Mutating a minibinder against nucleoside diphosphate kinase 1

The target, nucleoside diphosphate kinase 1 from a flowering plant: MEQTFIMIKPDGVQRGLIGDIISRFEKKGFYLKGMKFMNVERSFAQQHYADLSDKPFFPGLVEYIISGPVVAMVWEGKDVVLTGRRIIGATRPWEAAPGTIRGDYAVEVGR

The starting 78-residue binder: DEEERELILEVIALGFERIFFGRVRRARARVNPNTTVELERLDDDEDDEEDFDARLRIRRPDGVEELRVPVLIIDLRR

Predicted structure:
């Protein structure tokens, strides 16, 4: 069976959308094979990415990673990648169809 | 087996935040004294920052395992 990694970034978690996102995949008949809710502490992020500690972007990377929790998941099912793309919707909010996650919830904040 | 998958998910989540920033193509972490994992974004010319493939390399004393991992990111404030 095909598997895919799916991550909910901090904004989806902070808006309380974890359950709705999971429900959409389960209703389509996919199987949640693993899930991790992560709060990343600064010291933990610095240790895990120590190889990048001399890069000029490292402090900004650490601040982003610890800005809020994420949800990492592995989903399994036939054509889960293609169908998952359809469930999630187009990356541009104005192109994402109503009924998709991005179409229903995404906002553009001045990219 | 399931415990191992959950450890891989944790490392992948941390690595994908770096790759998502678009500033690095590879992230590495030590899971325990005997196990290191490495995640590398596999580019093509049309890869999306929120939809891409990655190579997961798991290094143990008895060998290296490689997996191709499809990645979908849900970012709702872009």
């Amino acid at each position: 069976m095909e598997q895919t990694f799916i991550m909910i970034k901090p904004d989806g978690v902070q808006r309380g959308l974890i359950g709705d996102i999971i429900s959409r995949f389960e209703k389509k008949g996919f199987y949640l094979k693993g899930m991790k809710f992560m709060n990343v502490e600064r010291s933990f992020a610095q240790q895990h990415y120590a190889d990048l500690s001399d890069k000029p972007f490292f402090p900004g990377l650490v601040e982003y990673i610890i800005s809020g929790p994420v949800v990492a998941m592995v989903w399994e099912g036939k054509d889960v990648v293609l169908t998952g793309r359809r469930i999630i919707g187009a990356t541009r909010p104005w192109e994402a169809a109503p009924g998709t996650i991005r179409g229903d919830y995404a906002v553009e904040v001045g990219r | 087996d399931e415990e191992e998958r959950e450890l891989i998910l944790e490392v992948i989540a941390l690595g994908f935040e770096r790759i998502f920033f678009g500033r690095v193509r590879r992230a590495r972490a030590r899971v325990n004294p005997n196990t290191t994992v490495e995640l590398e974004r596999l580019d093509d010319d049309e890869d999306d920052e929120e939809d891409f493939d990655a190579r997961l390399r798991i290094r143990r004393p008895d060998g290296v395992e490689e997996l191709r991992v499809p990645v979908l990111i849900i970012d709702l404030r872009r």

In the starting model, binder residues 70 to 74 ran alongside a target strand, forming backbone hydrogen bonds with the target's Phe5, Met7 and Lys9. The binder's first helix covered a largely hydrophobic surface including target Phe5, Met38, Tyr49 and Tyr64, while its tail reached a more polar patch around target Asp11 and Arg102. All structures and changes in binding here were computed, not measured.

1. R28L/A29Y came out behind the starting design in the prediction. Binder Arg28 had made no consistent contact, and Ala29 had only grazed target His48. The mutant could not be placed reliably, so contacts offered no explanation.

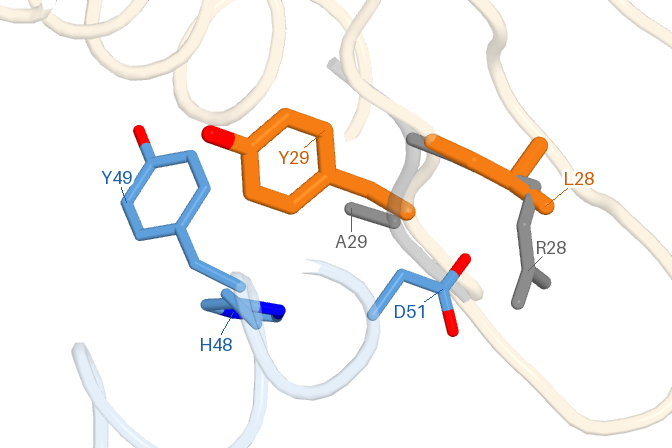
R28L/A29Y overlaid on the earlier pose near target His48, Tyr49 and Asp51, with old side chains gray, new ones orange and target residues blue. Here and below, any dashes link polar atoms that lie close in one sampled model; the discussion ignores those that don't recur across predictions.

2. I12A left computed binding about level. Binder Ile12 had rested against target Phe5, and alanine lost that contact, but the neighboring Ala13 picked up the same ring, which may have compensated. The starting design remained the running best.

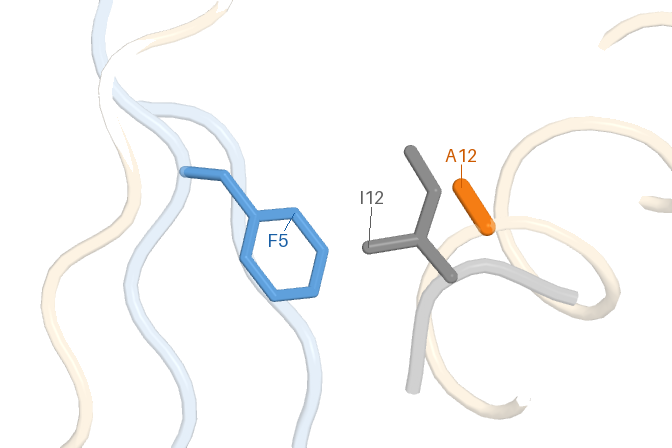
I12A beside target Phe5.

3. D48L/L76T was predicted to diminish binding. Binder Asp48 had only skimmed target Thr91, whereas Leu76 had lain against target Arg102 and Ala106, its backbone bonded to Asp11 and Val107. Losing the leucine seemed the likelier cause, but the mutations were not separated and the mutant had no dependable pose.

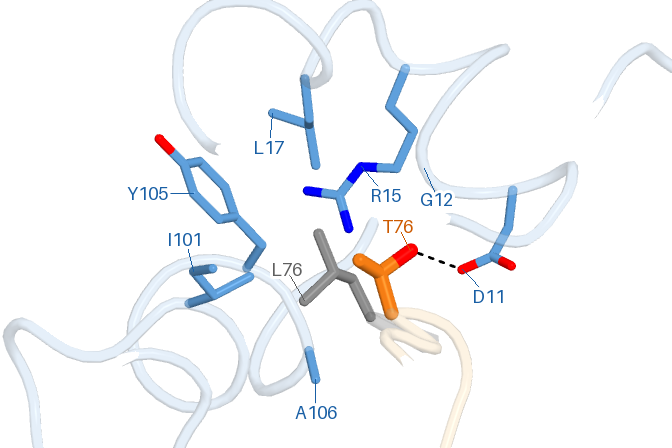
L76T among target Asp11, Arg15, Ile101, Tyr105 and Ala106.

4. With V69L, the modelled interaction got stronger, and this mutant became the running best. Valine, in the loop just before the binder's pairing strand, had hardly reached target Phe5; leucine packed against it. Its extra carbon probably bridged the gap to the ring. The pose also shifted, bringing binder Phe16 onto target Val70 and binder Phe21 onto target Ile65.

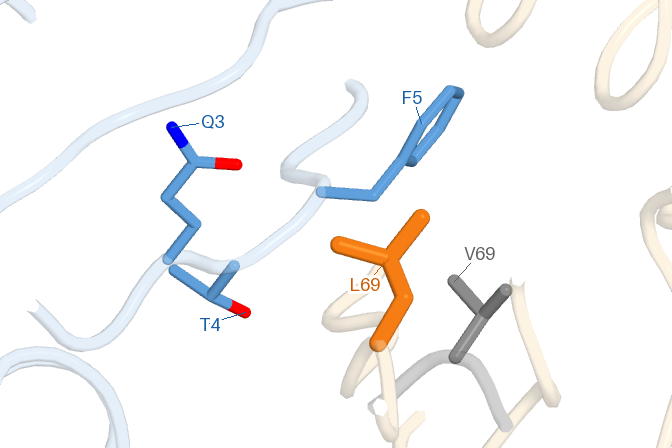
V69L next to target Gln3, Thr4 and Phe5.

5. Computed binding went down sharply with E17T/I74Y. Binder Ile74 had nestled among target Ile6, Ile8, Ile21, Ile88 and Ile101. In a shifted pose, tyrosine reached Ile88, Ile101 and Arg102 but lost the backbone pairing with Met7 and Lys9, suggesting that the ring fitted this aliphatic pocket poorly. Binder position 17 also traded target Phe44 and His48 for Leu61 and Ile65, so either mutation could have contributed.

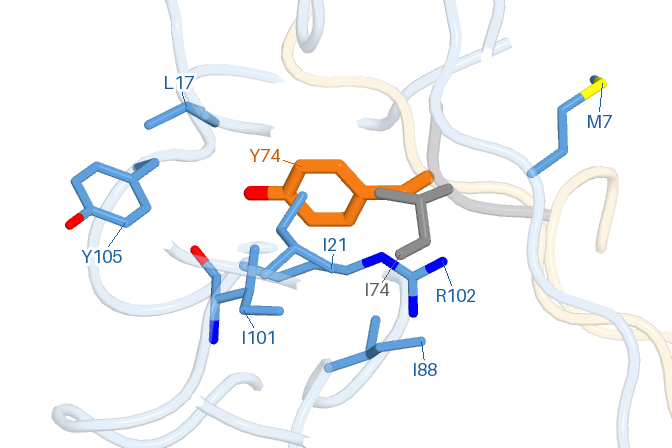
I74Y with target Met7, Ile21, Ile88, Ile101 and Arg102.

6. R18T/L72Y came out far ahead in the prediction, and both mutations were carried forward. On the binder helix, Arg18 had no stable partner in the running best, while threonine met target Leu61. On the strand, Tyr72 kept leucine's backbone bonds and its packing against target Ile6, Arg85 and Ile88. A broad ring with a polar tip may suit that mixed surface, but the pose moved and neither mutation was tested alone.

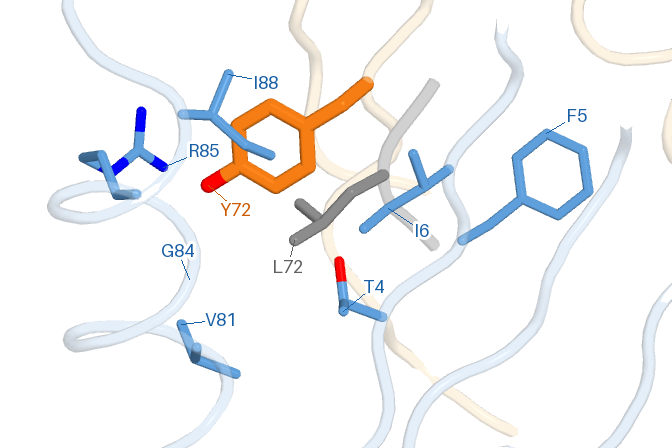
L72Y with target Thr4, Ile6, Val81, Arg85 and Ile88.

7. G22V/R78N was expected to hurt binding badly. The binder's terminal Arg78 had engaged target Thr91 and paired through its backbone with Val107 and Val109; asparagine merely brushed target residues 107 to 109. Binder position 22 made only glancing contact either way. The pose shifted, possibly through a loosened tail or the added bulk in the helix.

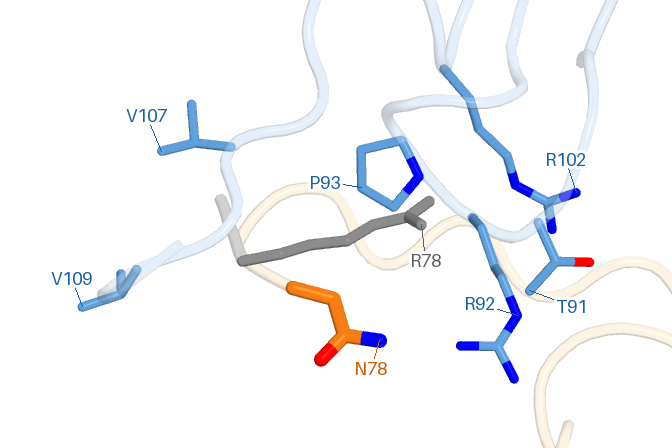
R78N near target Thr91, Arg102, Val107 and Val109.

8. The modelled interaction got much weaker with V11I/E17A. Binder Glu17 had formed a salt bridge with target Lys9 and touched Met7, Tyr64 and Ile65, none of which alanine retained. Binder Val11 had sat against target His48 and Tyr49, whereas isoleucine only grazed Phe5 and Val74. Two helix footholds disappeared together, so their separate costs were unclear.

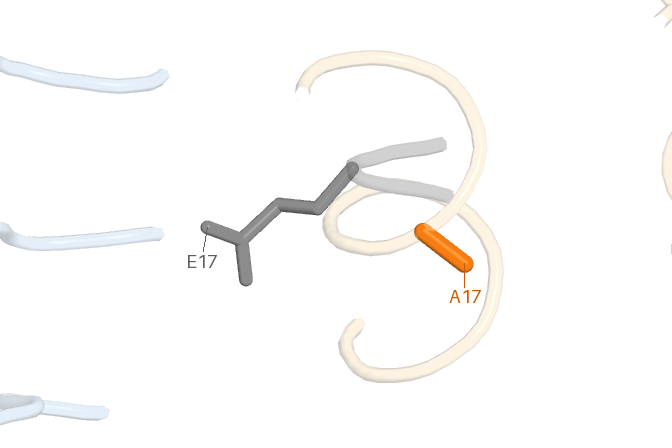
E17A with the old binder overlaid on the new pose and no target residue near enough to draw.

9. I74F/L76R fell far behind in the prediction. Binder Ile74 had contacted target Ile6 and Ile88, and binder Leu76 had leaned on target Arg102, Tyr105 and Ala106. No trustworthy pose emerged. Crowding by phenylalanine and repulsion between the new arginine and target Arg102 were both plausible causes.

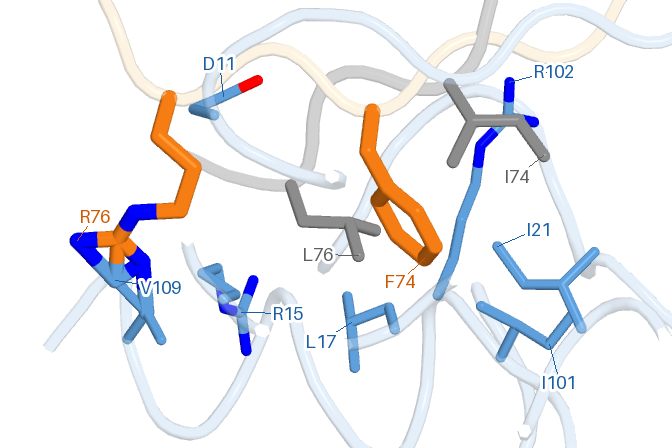
I74F/L76R amid target Asp11, Arg15, Ile21, Ile101 and Arg102.

10. L9D/V11Y was predicted to diminish binding greatly. Binder Leu9 had covered target Phe5, Gly34, Met35, Lys36 and Ala72, with Val11 against target His48 and Tyr49. The mutant's placement was uncertain, but burying aspartate's charge on that mostly nonpolar patch would probably be costly, and tyrosine may have needed more room than valine left.

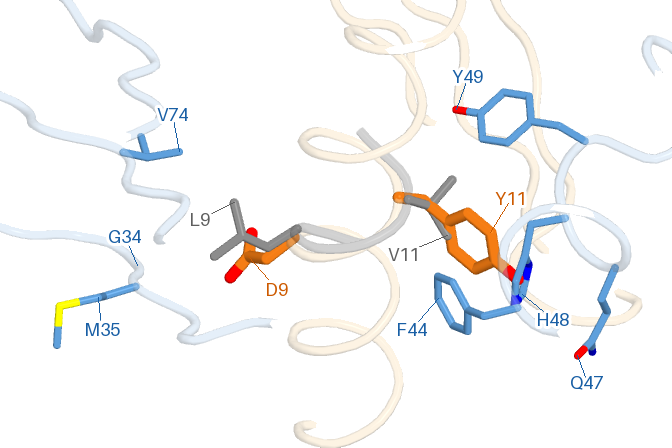
L9D/V11Y overlaid on the earlier pose near target Gly34, Met35, His48 and Tyr49.

11. I74K alone sent computed binding steeply down. The binder's isoleucine had packed against target Ile6 and Ile88 while its backbone paired with Met7 and Lys9; lysine gave no reliable pose. Together with the aromatic mutants, this suggested a pocket suited to a compact, uncharged aliphatic side chain.

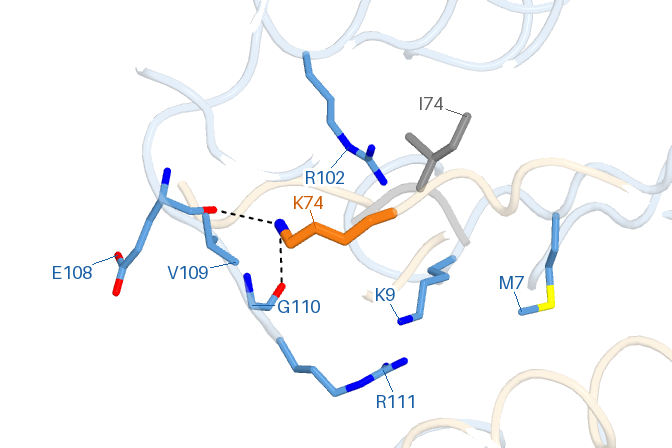
I74K with target Met7, Lys9, Arg102 and Glu108.

12. T18R/F20I was predicted to boost binding and became the running best. Binder Thr18 had touched target Leu61; the restored arginine lay along Tyr49 and Leu52 and formed a salt bridge with Asp51. Binder Phe20 had scarcely met target Tyr64, and isoleucine had no lasting contact. The salt bridge was an appealing explanation, though F20I could have helped reseat the helix, where Leu14 gained contacts with target Met38, His48 and Tyr49.

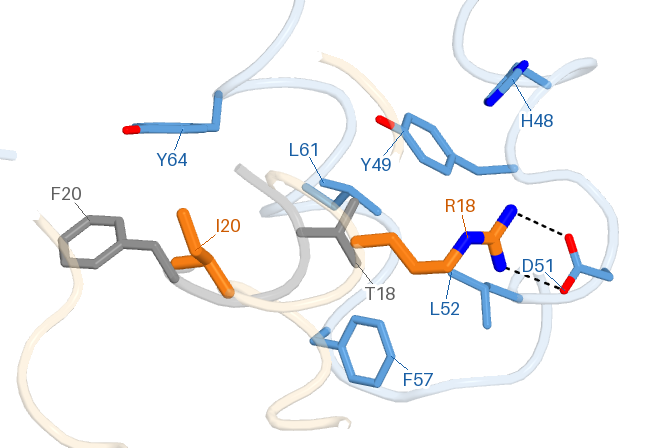
T18R/F20I with target Tyr49, Asp51, Leu52, Leu61 and Tyr64.

13. L69V/P70H made the modelled interaction far weaker. Binder Leu69 had spanned target Gln3, Thr4 and Phe5, but valine only brushed Gln3. Histidine preserved proline's backbone bonds and its contact with target Val81. That pointed toward position 69, in line with mutant 4, although losing proline's rigidity may also have mattered.

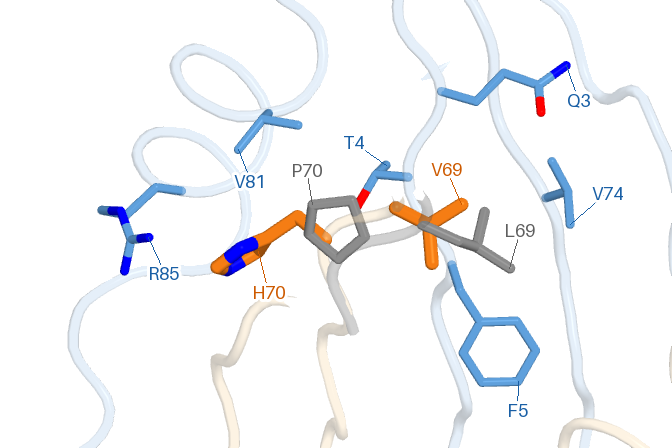
L69V/P70H beside target Gln3, Thr4, Phe5 and Val81.

14. R77A made little difference to predicted binding and was not kept. Binder Arg77 had hydrogen-bonded to target Asp11 through its backbone, and alanine still rested against that residue. The long, charged side chain apparently added little.

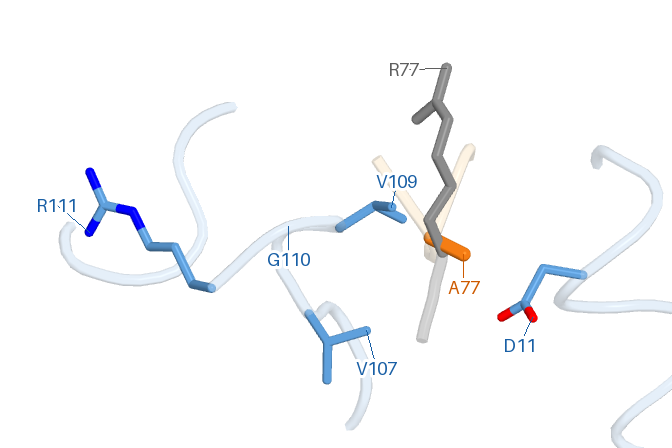
R77A near target Asp11, Val107, Val109 and Arg111.

15. R78A came out far behind in the prediction. Local contacts did not explain this, since in the running best Arg78 only skimmed target Val107 and Glu108, just as alanine did. Farther away, binder Leu9 lost target Phe5 and Ala72, and binder Glu10 lost target Met38, but the link to the tail was unclear.

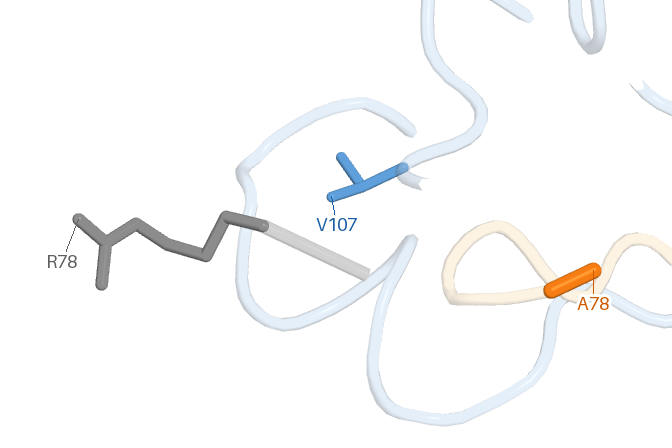
R78A near target Val107, with the old binder overlaid on the new pose.

16. With L69V/R78K, computed binding dropped a long way. Binder Val69 kept target Gln3 but gave up Thr4 and Phe5. Lysine engaged more closely than arginine had, bonding to target Thr91 and pairing its backbone with Val107 and Val109, yet it also approached the positive Arg102. Lost packing, charge repulsion or both may have outweighed the new bonds.

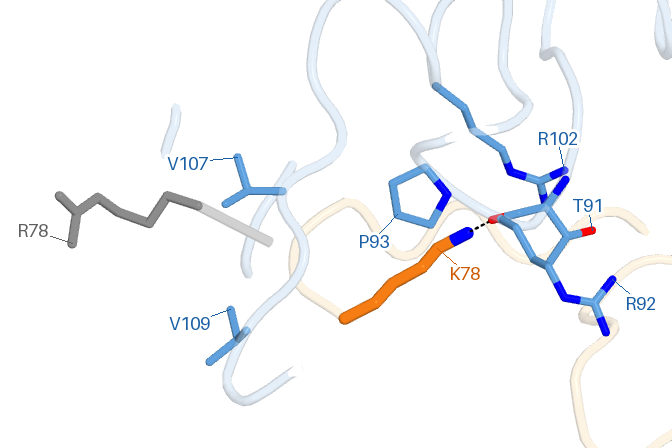
R78K near target Thr91, Pro93, Arg102 and Val107, with the old binder overlaid on the new pose.

17. E10Y/Y72W was expected to hurt binding. Binder Tyr10 kept glutamate's contacts with target Lys36 and Met38 and added Val40 and Phe44. Binder Trp72 maintained the strand pairing but exchanged tyrosine's hydrogen bond to the target's Val81 backbone for one to Thr4. That exchange, or removing a negative charge near Lys36, may have cost more than the wider packing returned.

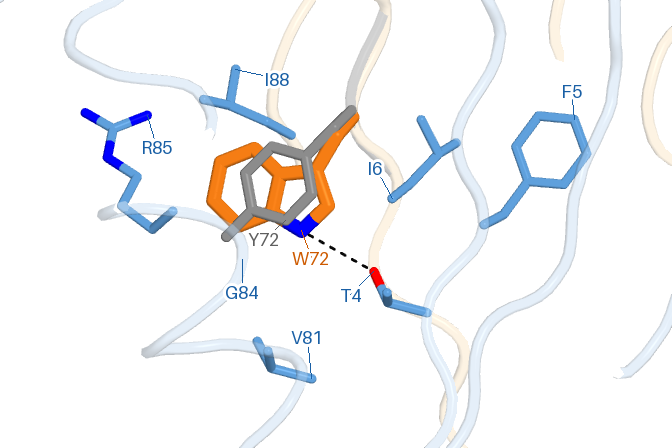
Y72W with target Thr4, Ile6, Val81, Arg85 and Ile88.

The best design overall was mutant 12, which differed from the start by F20I/V69L/L72Y. It came out far ahead of the start in the prediction, with a confidently modelled interface.

Its sequence: DEEERELILEVIALGFERIIFGRVRRARARVNPNTTVELERLDDDEDDEEDFDARLRIRRPDGVEELRLPVYIIDLRR

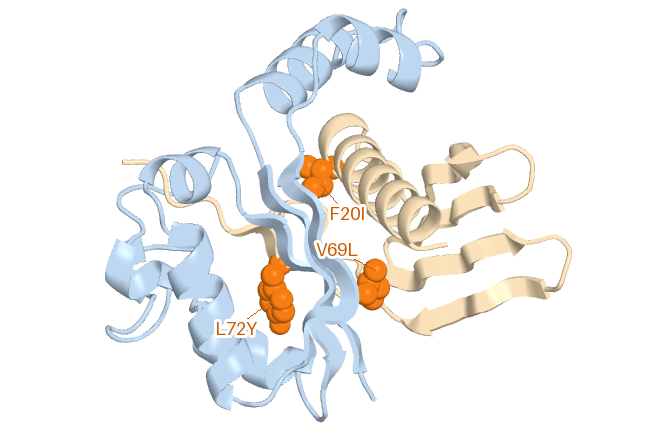
The final complex, with the target pale blue, the binder pale orange and the F20I/V69L/L72Y side chains as orange spheres.

For this target, the predictions favored a binder strand paired with target Phe5, Met7 and Lys9 and carrying closely fitted side chains. That meant leucine at binder position 69 to reach target Phe5, tyrosine at 72 against target Arg85 and Ile88, and isoleucine at 74 in the isoleucine-rich pocket. Single mutations supported the choices at 69 and 74, while the evidence for 72 came from pairs.

On the binder helix, the favored design placed Leu9, Leu14 and Phe21 on largely hydrophobic surface, with Glu17 and Arg18 forming salt bridges to target Lys9 and Asp51, though none of these was tested alone. In the tail, the predictions favored keeping Leu76 and Arg78, the latter for no clear structural reason. Binder positions 12 and 77 tolerated alanine.

The predictions argued against a charge at binder position 74, valine at 69 and replacing Arg78. Less directly, they disfavored an aromatic ring at 74 and polar or charged replacements for Leu9 and Leu76. Extra contacts alone, as with Tyr10 or Lys78, did not guarantee stronger computed binding.